Researcher: The target is a DUF3889 domain-containing protein from an unclassified Bacillus, possibly just one domain of it.

Target: MARNVEYEQRPAPAYAKWGRIAMQETKRKYPNAQIVDYLHVGRKENPKTTTETFKLWLKQAGREFGVYVTIKFDTKTEKLLQLTIKETNR

Starting nanobody: QVQLQESGGGLVQPGGSLRLSCAASGFTLRNYRMRWYRQAPGEEREFVAFIPADGPFTNYADSVKGRFTISRDNGKNTLYLQMNSLKPEDTAVYFCVATDSSTRSSWGQGTQVTVSS

Computed backbone of the complex, before any changes:
Amino acid sequence: MARNVEYEQRPAPAYAKWGRIAMQETKRKYPNAQIVDYLHVGRKENPKTTTETFKLWLKQAGREFGVYVTIKFDTKTEKLLQLTIKETNR
Amino acid sequence: QVQLQESGGGLVQPGGSLRLSCAASGFTLRNYRMRWYRQAPGEEREFVAFIPADGPFTNYADSVKGRFTISRDNGKNTLYLQMNSLKPEDTAVYFCVATDSSTRSSWGQGTQVTVSS
Repeated sequence: MARNVEYEQRPAPAYAKWGRIAMQETKRKYPNAQIVDYLHVGRKENPKTTTETFKLWLKQAGREFGVYVTIKFDTKTEKLLQLTIKETNR
Repeated sequence: QVQLQESGGGLVQPGGSLRLSCAASGFTLRNYRMRWYRQAPGEEREFVAFIPADGPFTNYADSVKGRFTISRDNGKNTLYLQMNSLKPEDTAVYFCVATDSSTRSSWGQGTQVTVSS
């Protein structure tokens, strides 16, 4: 049963925790939409606060649109400070 | 130039399993966002699953969650879709899709999956 060991996950990238939160909060805000794509846009790290930005693509009732999820957190403690979700046309 | 070739489709009974493969050439699969879509006759293409370029996240359509698993083998430059507990509703042509950082998508030609007694 030792099949396809190379499918095992490498250590998660630093933004993985925030990407999961972005997915969860987006699904909470749009419970009838399907998240059909995901992109980690980037990380902006400052000594006090860090921002992670994700782009998610959604499909709801035949309509496709995107959202940017921006997550700001304390750089040292990783305490969530702000999460925003902004719709885009794509 | 990005090229994708799906394989592994076929006829299977309800409750059965299939593993689809999508061989990539002309690019390194590791750097691309990969998805599976499917299309039944007379219907729009339907999202099935995605796996990002970097990271362990996967996501699935609610209709396949718990039954299908998307994975990649970067050493073989191949994307997979393990399909278990297949239902007649899963009958469709399945497409592999690769998307680069600029949102440009390339599609494979598709592989037919038929779930029928």

How does the binder sit?

Modeller: All structures and binding effects here are computed, not measured. Numbering runs sequentially along each chain, without an antibody scheme. In the binder's CDR1, Arg33 and Arg35 form salt bridges with target Asp37. In CDR2, Phe50 covers target Met23 and the strand from Ile35 to Tyr38, Asn59 hydrogen-bonds to that strand, and Phe57 lies against a target helix.

Researcher: What happens with valine in place of Pro52 and methionine in place of Phe57?

Modeller: Predicted affinity increases, and this variant becomes the parent. Val52 keeps proline's contact with target Tyr38. Met57 retains target Gly19, Arg20 and Tyr38 and adds Met23, although binder Arg33 loses a hydrogen bond. A flexible side chain may fit the helix better, but either mutation could be responsible.

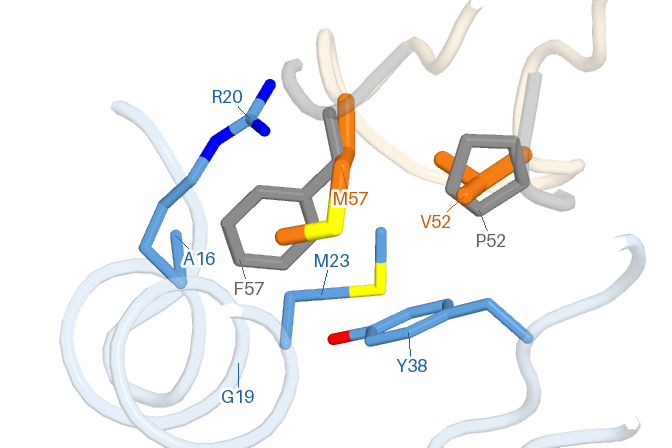
Valine in place of Pro52 and methionine in place of Phe57 near target Met23 and Tyr38, with old side chains gray, new ones orange and target residues blue. Each close-up shows one of several predicted models, with close polar atoms joined by dashes; the text follows the consensus of the predictions, so the two can differ.

Researcher: And proline in place of Phe50, with glycine in place of Asn59?

Modeller: The modelled interaction gets much weaker, with no reliable pose. The variant gives up both a broad aromatic contact and the side chain bonded to target Ile35. Proline may also distort the binder's strand.

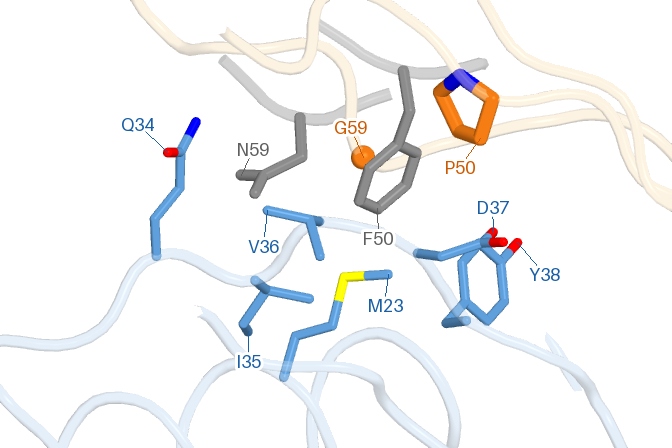
Proline in place of Phe50 and glycine in place of Asn59, with target Met23 and Ile35.

Researcher: What about leucine in place of Phe50 and serine in place of Ile51?

Modeller: Predicted affinity is about the same, so the parent stays. Leu50 reaches only target Asp37, and neither residue at 51 makes steady contact. Binder Arg33 regains its hydrogen bond to the backbone of target Tyr38, perhaps offsetting the lost packing.

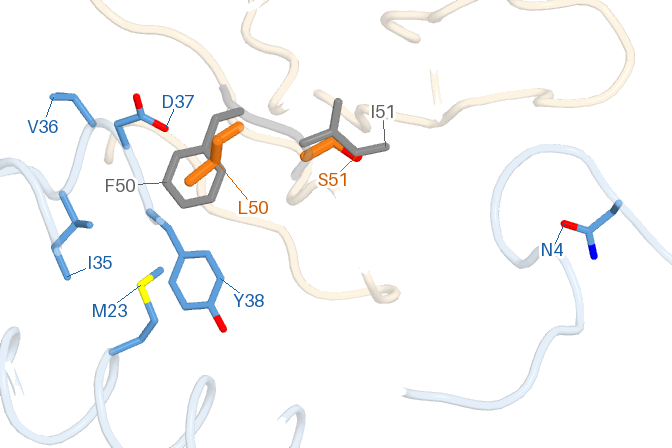
Leucine in place of Phe50 and serine in place of Ile51, with target Asp37 and Tyr38.

Researcher: Serine in place of Arg30, and isoleucine in place of Met57?

Modeller: They come out level with the parent in the prediction and aren't kept. Ser30 removes a like charge near target Arg10. Ile57 trades target Arg20 for Ala16, while binder Asn59 slips off target Met23. Another hydrophobic residue seems acceptable at 57.

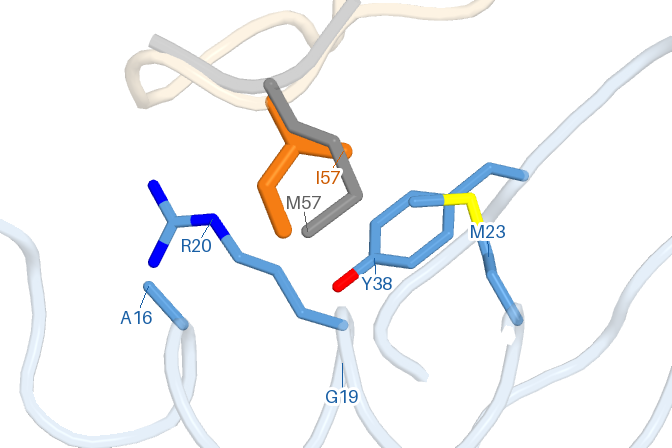
Isoleucine in place of Met57, with target Ala16, Arg20 and Met23.

Researcher: How does aspartate in place of Arg35 fare, with valine in place of Ile51?

Modeller: It is expected to hurt badly, and no convincing pose emerges. In the parent, Arg35 lies against target Asp37 and hydrogen-bonds to the backbone of Val36. Aspartate would set one negative charge beside another, a likelier cause than trimming Ile51, which has no steady contact.

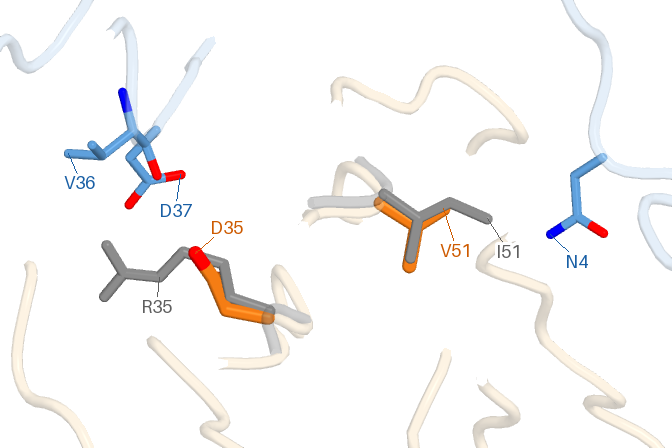
Aspartate in place of Arg35 and valine in place of Ile51, overlaid on the parent's pose near target Val36 and Asp37.

Researcher: Suppose we put histidine in place of Arg33 and tyrosine in place of Pro56.

Modeller: Little change in affinity is expected, and the parent stays, though the pose shifts. Tyr56 gains packing on target Pro13, Tyr15, Ala16 and Tyr38, hydrogen-bonding to the last. But His33 loses the salt bridge to target Asp37, and binder Arg35 loses its contacts. Gains and losses apparently cancel.

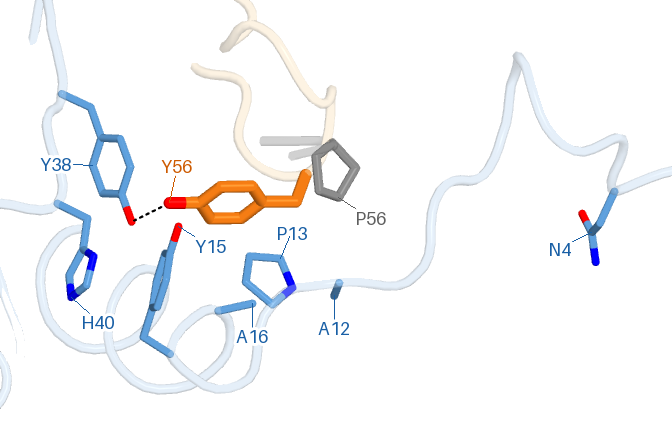
Tyrosine in place of Pro56, with target Pro13, Tyr15, Ala16 and Tyr38.

Researcher: Serine in place of Asp54, with tyrosine in place of Thr99?

Modeller: The modelled interaction is about as strong as before, and neither is kept. Position 54 loses a backbone hydrogen bond to target Tyr15, while Tyr99 in CDR3 only grazes target Asp37, as threonine does. Binder Arg35 gains a salt bridge to target Glu64, with no evident net benefit.

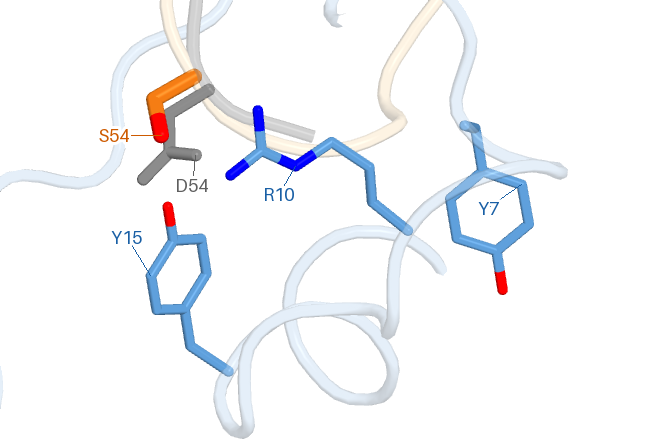
Serine in place of Asp54, with target Arg10 and Tyr15.

Researcher: What of isoleucine in place of Arg35 and asparagine in place of Thr58?

Modeller: That pair is expected to reduce affinity. Ile35 only brushes target Val36 and Asp37, and its side chain cannot donate arginine's hydrogen bond. Position 58 has no steady contact either way, which points toward the missing arginine.

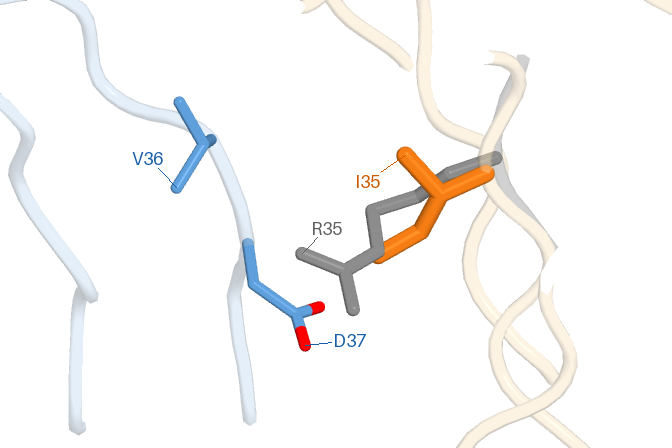
Isoleucine in place of Arg35, with target Val36 and Asp37.

Researcher: Now tryptophan in place of Arg35, tyrosine in place of Phe50 and asparagine in place of Asp54?

Modeller: Predicted affinity decreases sharply, leaving no dependable pose. Positions 35 and 50 both meet target Val36 and Asp37 in the parent, so crowding could compound the lost positive charge. The three effects can't be separated.

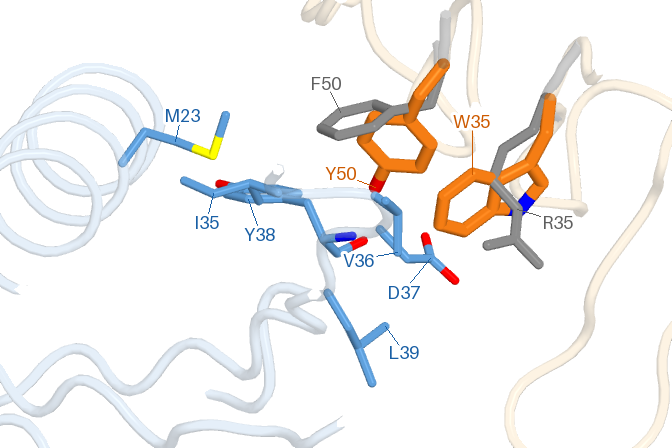
Tryptophan in place of Arg35 and tyrosine in place of Phe50, overlaid on the parent's pose near target Val36 and Asp37.

Researcher: And glutamate in place of Arg35, leucine in place of Phe50 and valine in place of Gly55?

Modeller: This variant comes out far behind in the prediction, its placement uncertain. Leu50 is tolerated in another combination, so suspicion falls on an acid facing target Asp37. Valine might also strain the loop where Gly55 skims target Pro13.

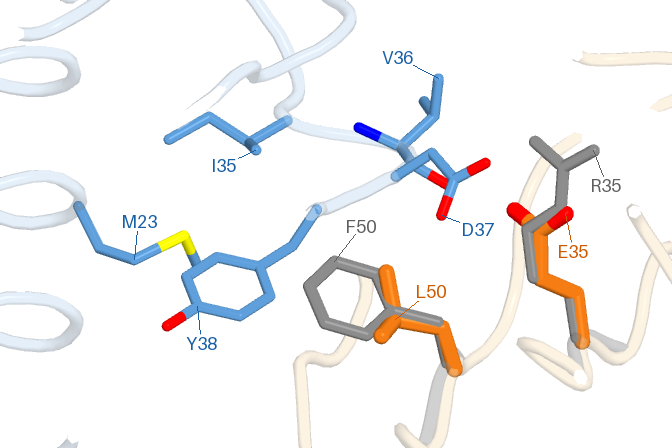
Glutamate in place of Arg35 and leucine in place of Phe50, overlaid on the parent's pose near target Asp37.

Researcher: Valine in place of Arg35, threonine in place of Ile51 and valine in place of Asn59?

Modeller: A large loss of affinity is predicted, with no trustworthy pose. Valine side chains cannot replace the hydrogen bonds from Arg35 and Asn59 to the backbone of target Val36 and Ile35, so the binder plausibly loses two anchors.

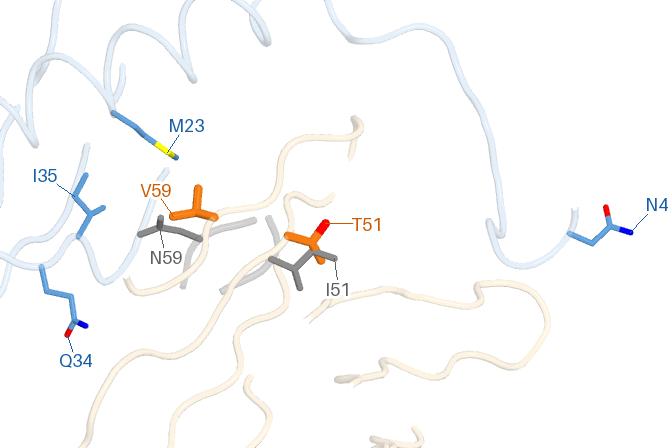
Valine in place of Asn59 and threonine in place of Ile51, with target Met23 and Ile35.

Researcher: What about tyrosine in place of Arg35, tryptophan in place of Phe50 and serine in place of Ile51?

Modeller: The modelled interaction gets far weaker, again without a settled pose. Arginine's contacts with target Val36 and Asp37 are given up, and two large rings may compete for that space. This doesn't show how either would behave alone.

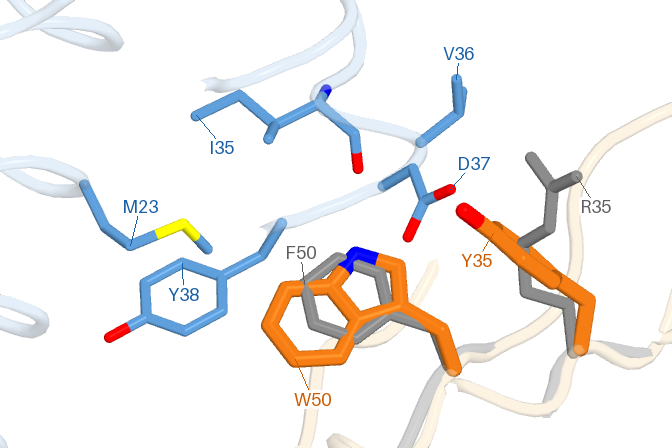
Tyrosine in place of Arg35 and tryptophan in place of Phe50, overlaid on the parent's pose near target Val36 and Asp37.

Researcher: Lysine in place of Arg30, with glutamine in place of Met57?

Modeller: Together they are expected to hurt. Lys30 makes no steady contact. Gln57 hydrogen-bonds to the backbone of target Ala16 and keeps Tyr38, but stops packing on Gly19, Arg20 and Met23. One polar bond seems a poor exchange for that coverage.

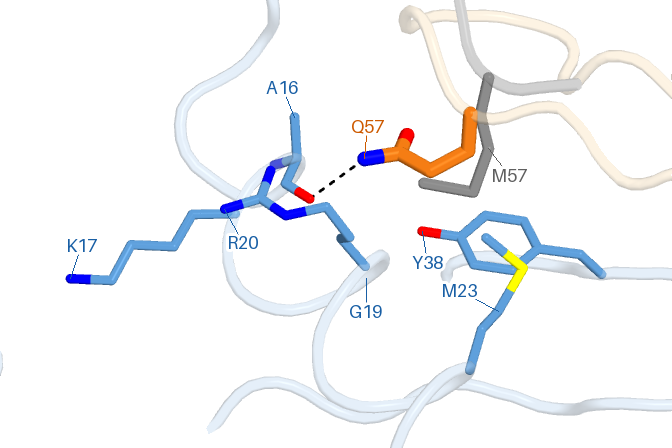
Glutamine in place of Met57, with target Ala16, Gly19, Arg20 and Met23.

Researcher: In CDR3, what about arginine in place of Ser101 and asparagine in place of Thr103?

Modeller: These are expected to enhance affinity, and both enter the new parent. Ser101 has no steady contact, whereas the longer Arg101 hydrogen-bonds to the backbone of target His40. Asn103 rests on target Trp57, which threonine hardly reaches. Either or both may contribute.

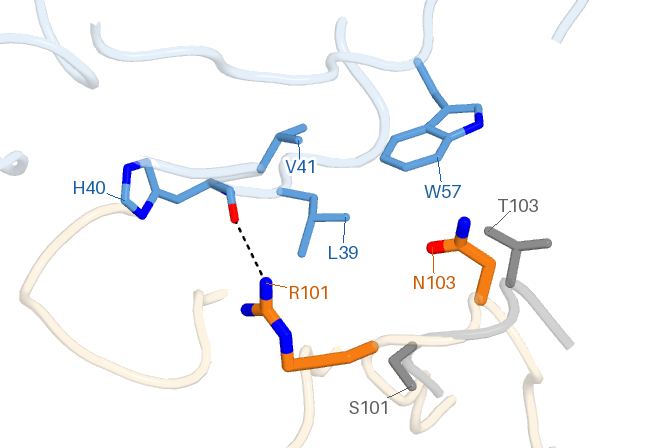
Arginine in place of Ser101 and asparagine in place of Thr103, with target His40 and Trp57.

Researcher: Then glycine in place of Met57 and serine in place of Arg101?

Modeller: Predicted affinity decreases relative to that new parent. Neither replacement holds a steady contact, so the packing on the target helix and the bond to target His40 disappear together, and their separate costs are unknown.

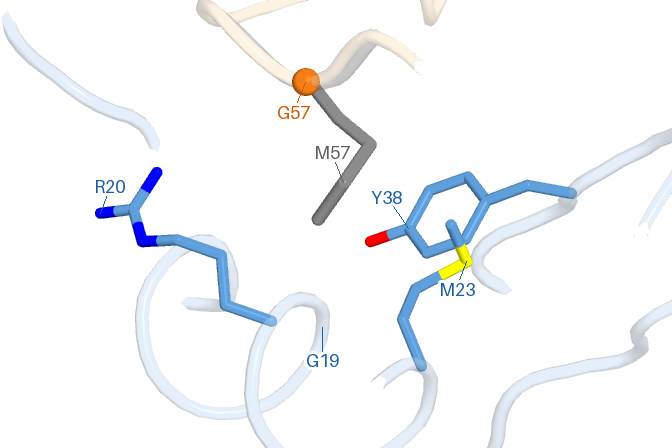
Glycine in place of Met57, with target Gly19, Arg20, Met23 and Tyr38.

Researcher: And tryptophan in place of Phe50, serine in place of Pro56 and threonine in place of Ser105?

Modeller: The variant comes out ahead in the prediction, and all three are kept. Trp50 preserves phenylalanine's packing and adds a hydrogen bond to the backbone of target Ile35, presumably through its ring NH. Ser56 is marginal and Thr105 has no steady contact. Binder Asp54 loses its bond to target Tyr15, and Met57 leaves target Met23. Trp50, this time alongside Arg35, is the likeliest contributor, though it isn't isolated.

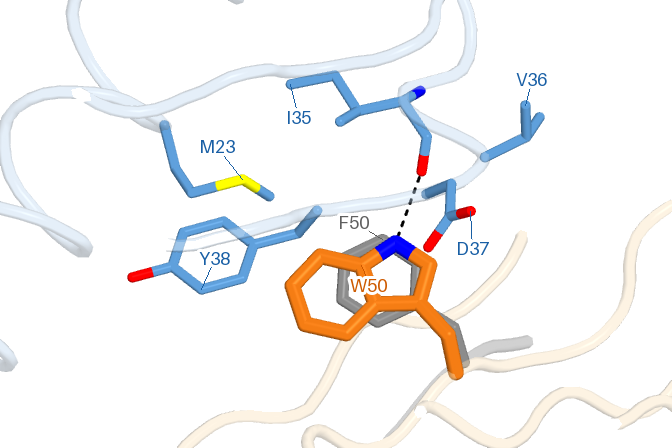
Tryptophan in place of Phe50, with target Met23 and Ile35 through Tyr38.

Researcher: Which design is best overall?

Modeller: That one, which is far ahead of the start in the prediction and has a confidently modelled interface. It carries Trp50, Val52, Ser56, Met57, Arg101, Asn103 and Thr105.

Final sequence: QVQLQESGGGLVQPGGSLRLSCAASGFTLRNYRMRWYRQAPGEEREFVAWIVADGSMTNYADSVKGRFTISRDNGKNTLYLQMNSLKPEDTAVYFCVATDRSNRTSWGQGTQVTVSS

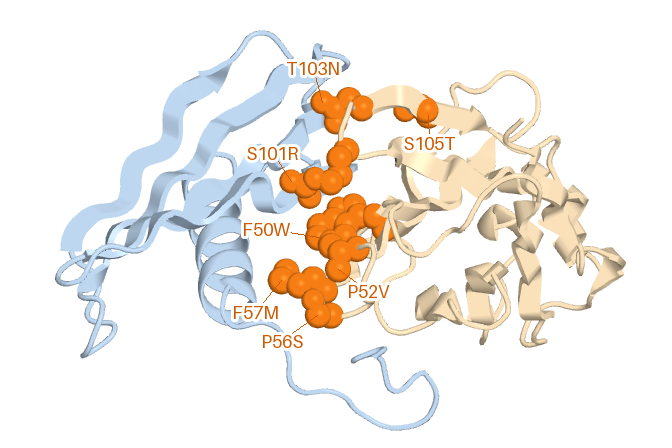
The whole final complex, with the target pale blue, the binder pale orange and side chains that differ from the start as orange spheres.

Researcher: So what does this target want from a binder?

Modeller: The predictions favor gripping the target strand from Ile35 to Tyr38. Binder Arg33 and Arg35 pair with its Asp37 and hydrogen-bond to its backbone, as Trp50 and Asn59 also do. Position 50 suits a broad aromatic with a donor, although leucine can be tolerated.

Beside that core, they favor valine at 52 against target Tyr38, a hydrophobic residue such as methionine at 57 against the helix, and asparagine at 103 against target Trp57. Arg101 arrives with Asn103, but its bond to target His40 isn't evident in the final model.

They disfavor glutamine or glycine at 57, glycine or valine at 59, and above all replacing Arg35, whether with acidic, aliphatic or aromatic residues. Each of those warnings rests on variants that carry other mutations too.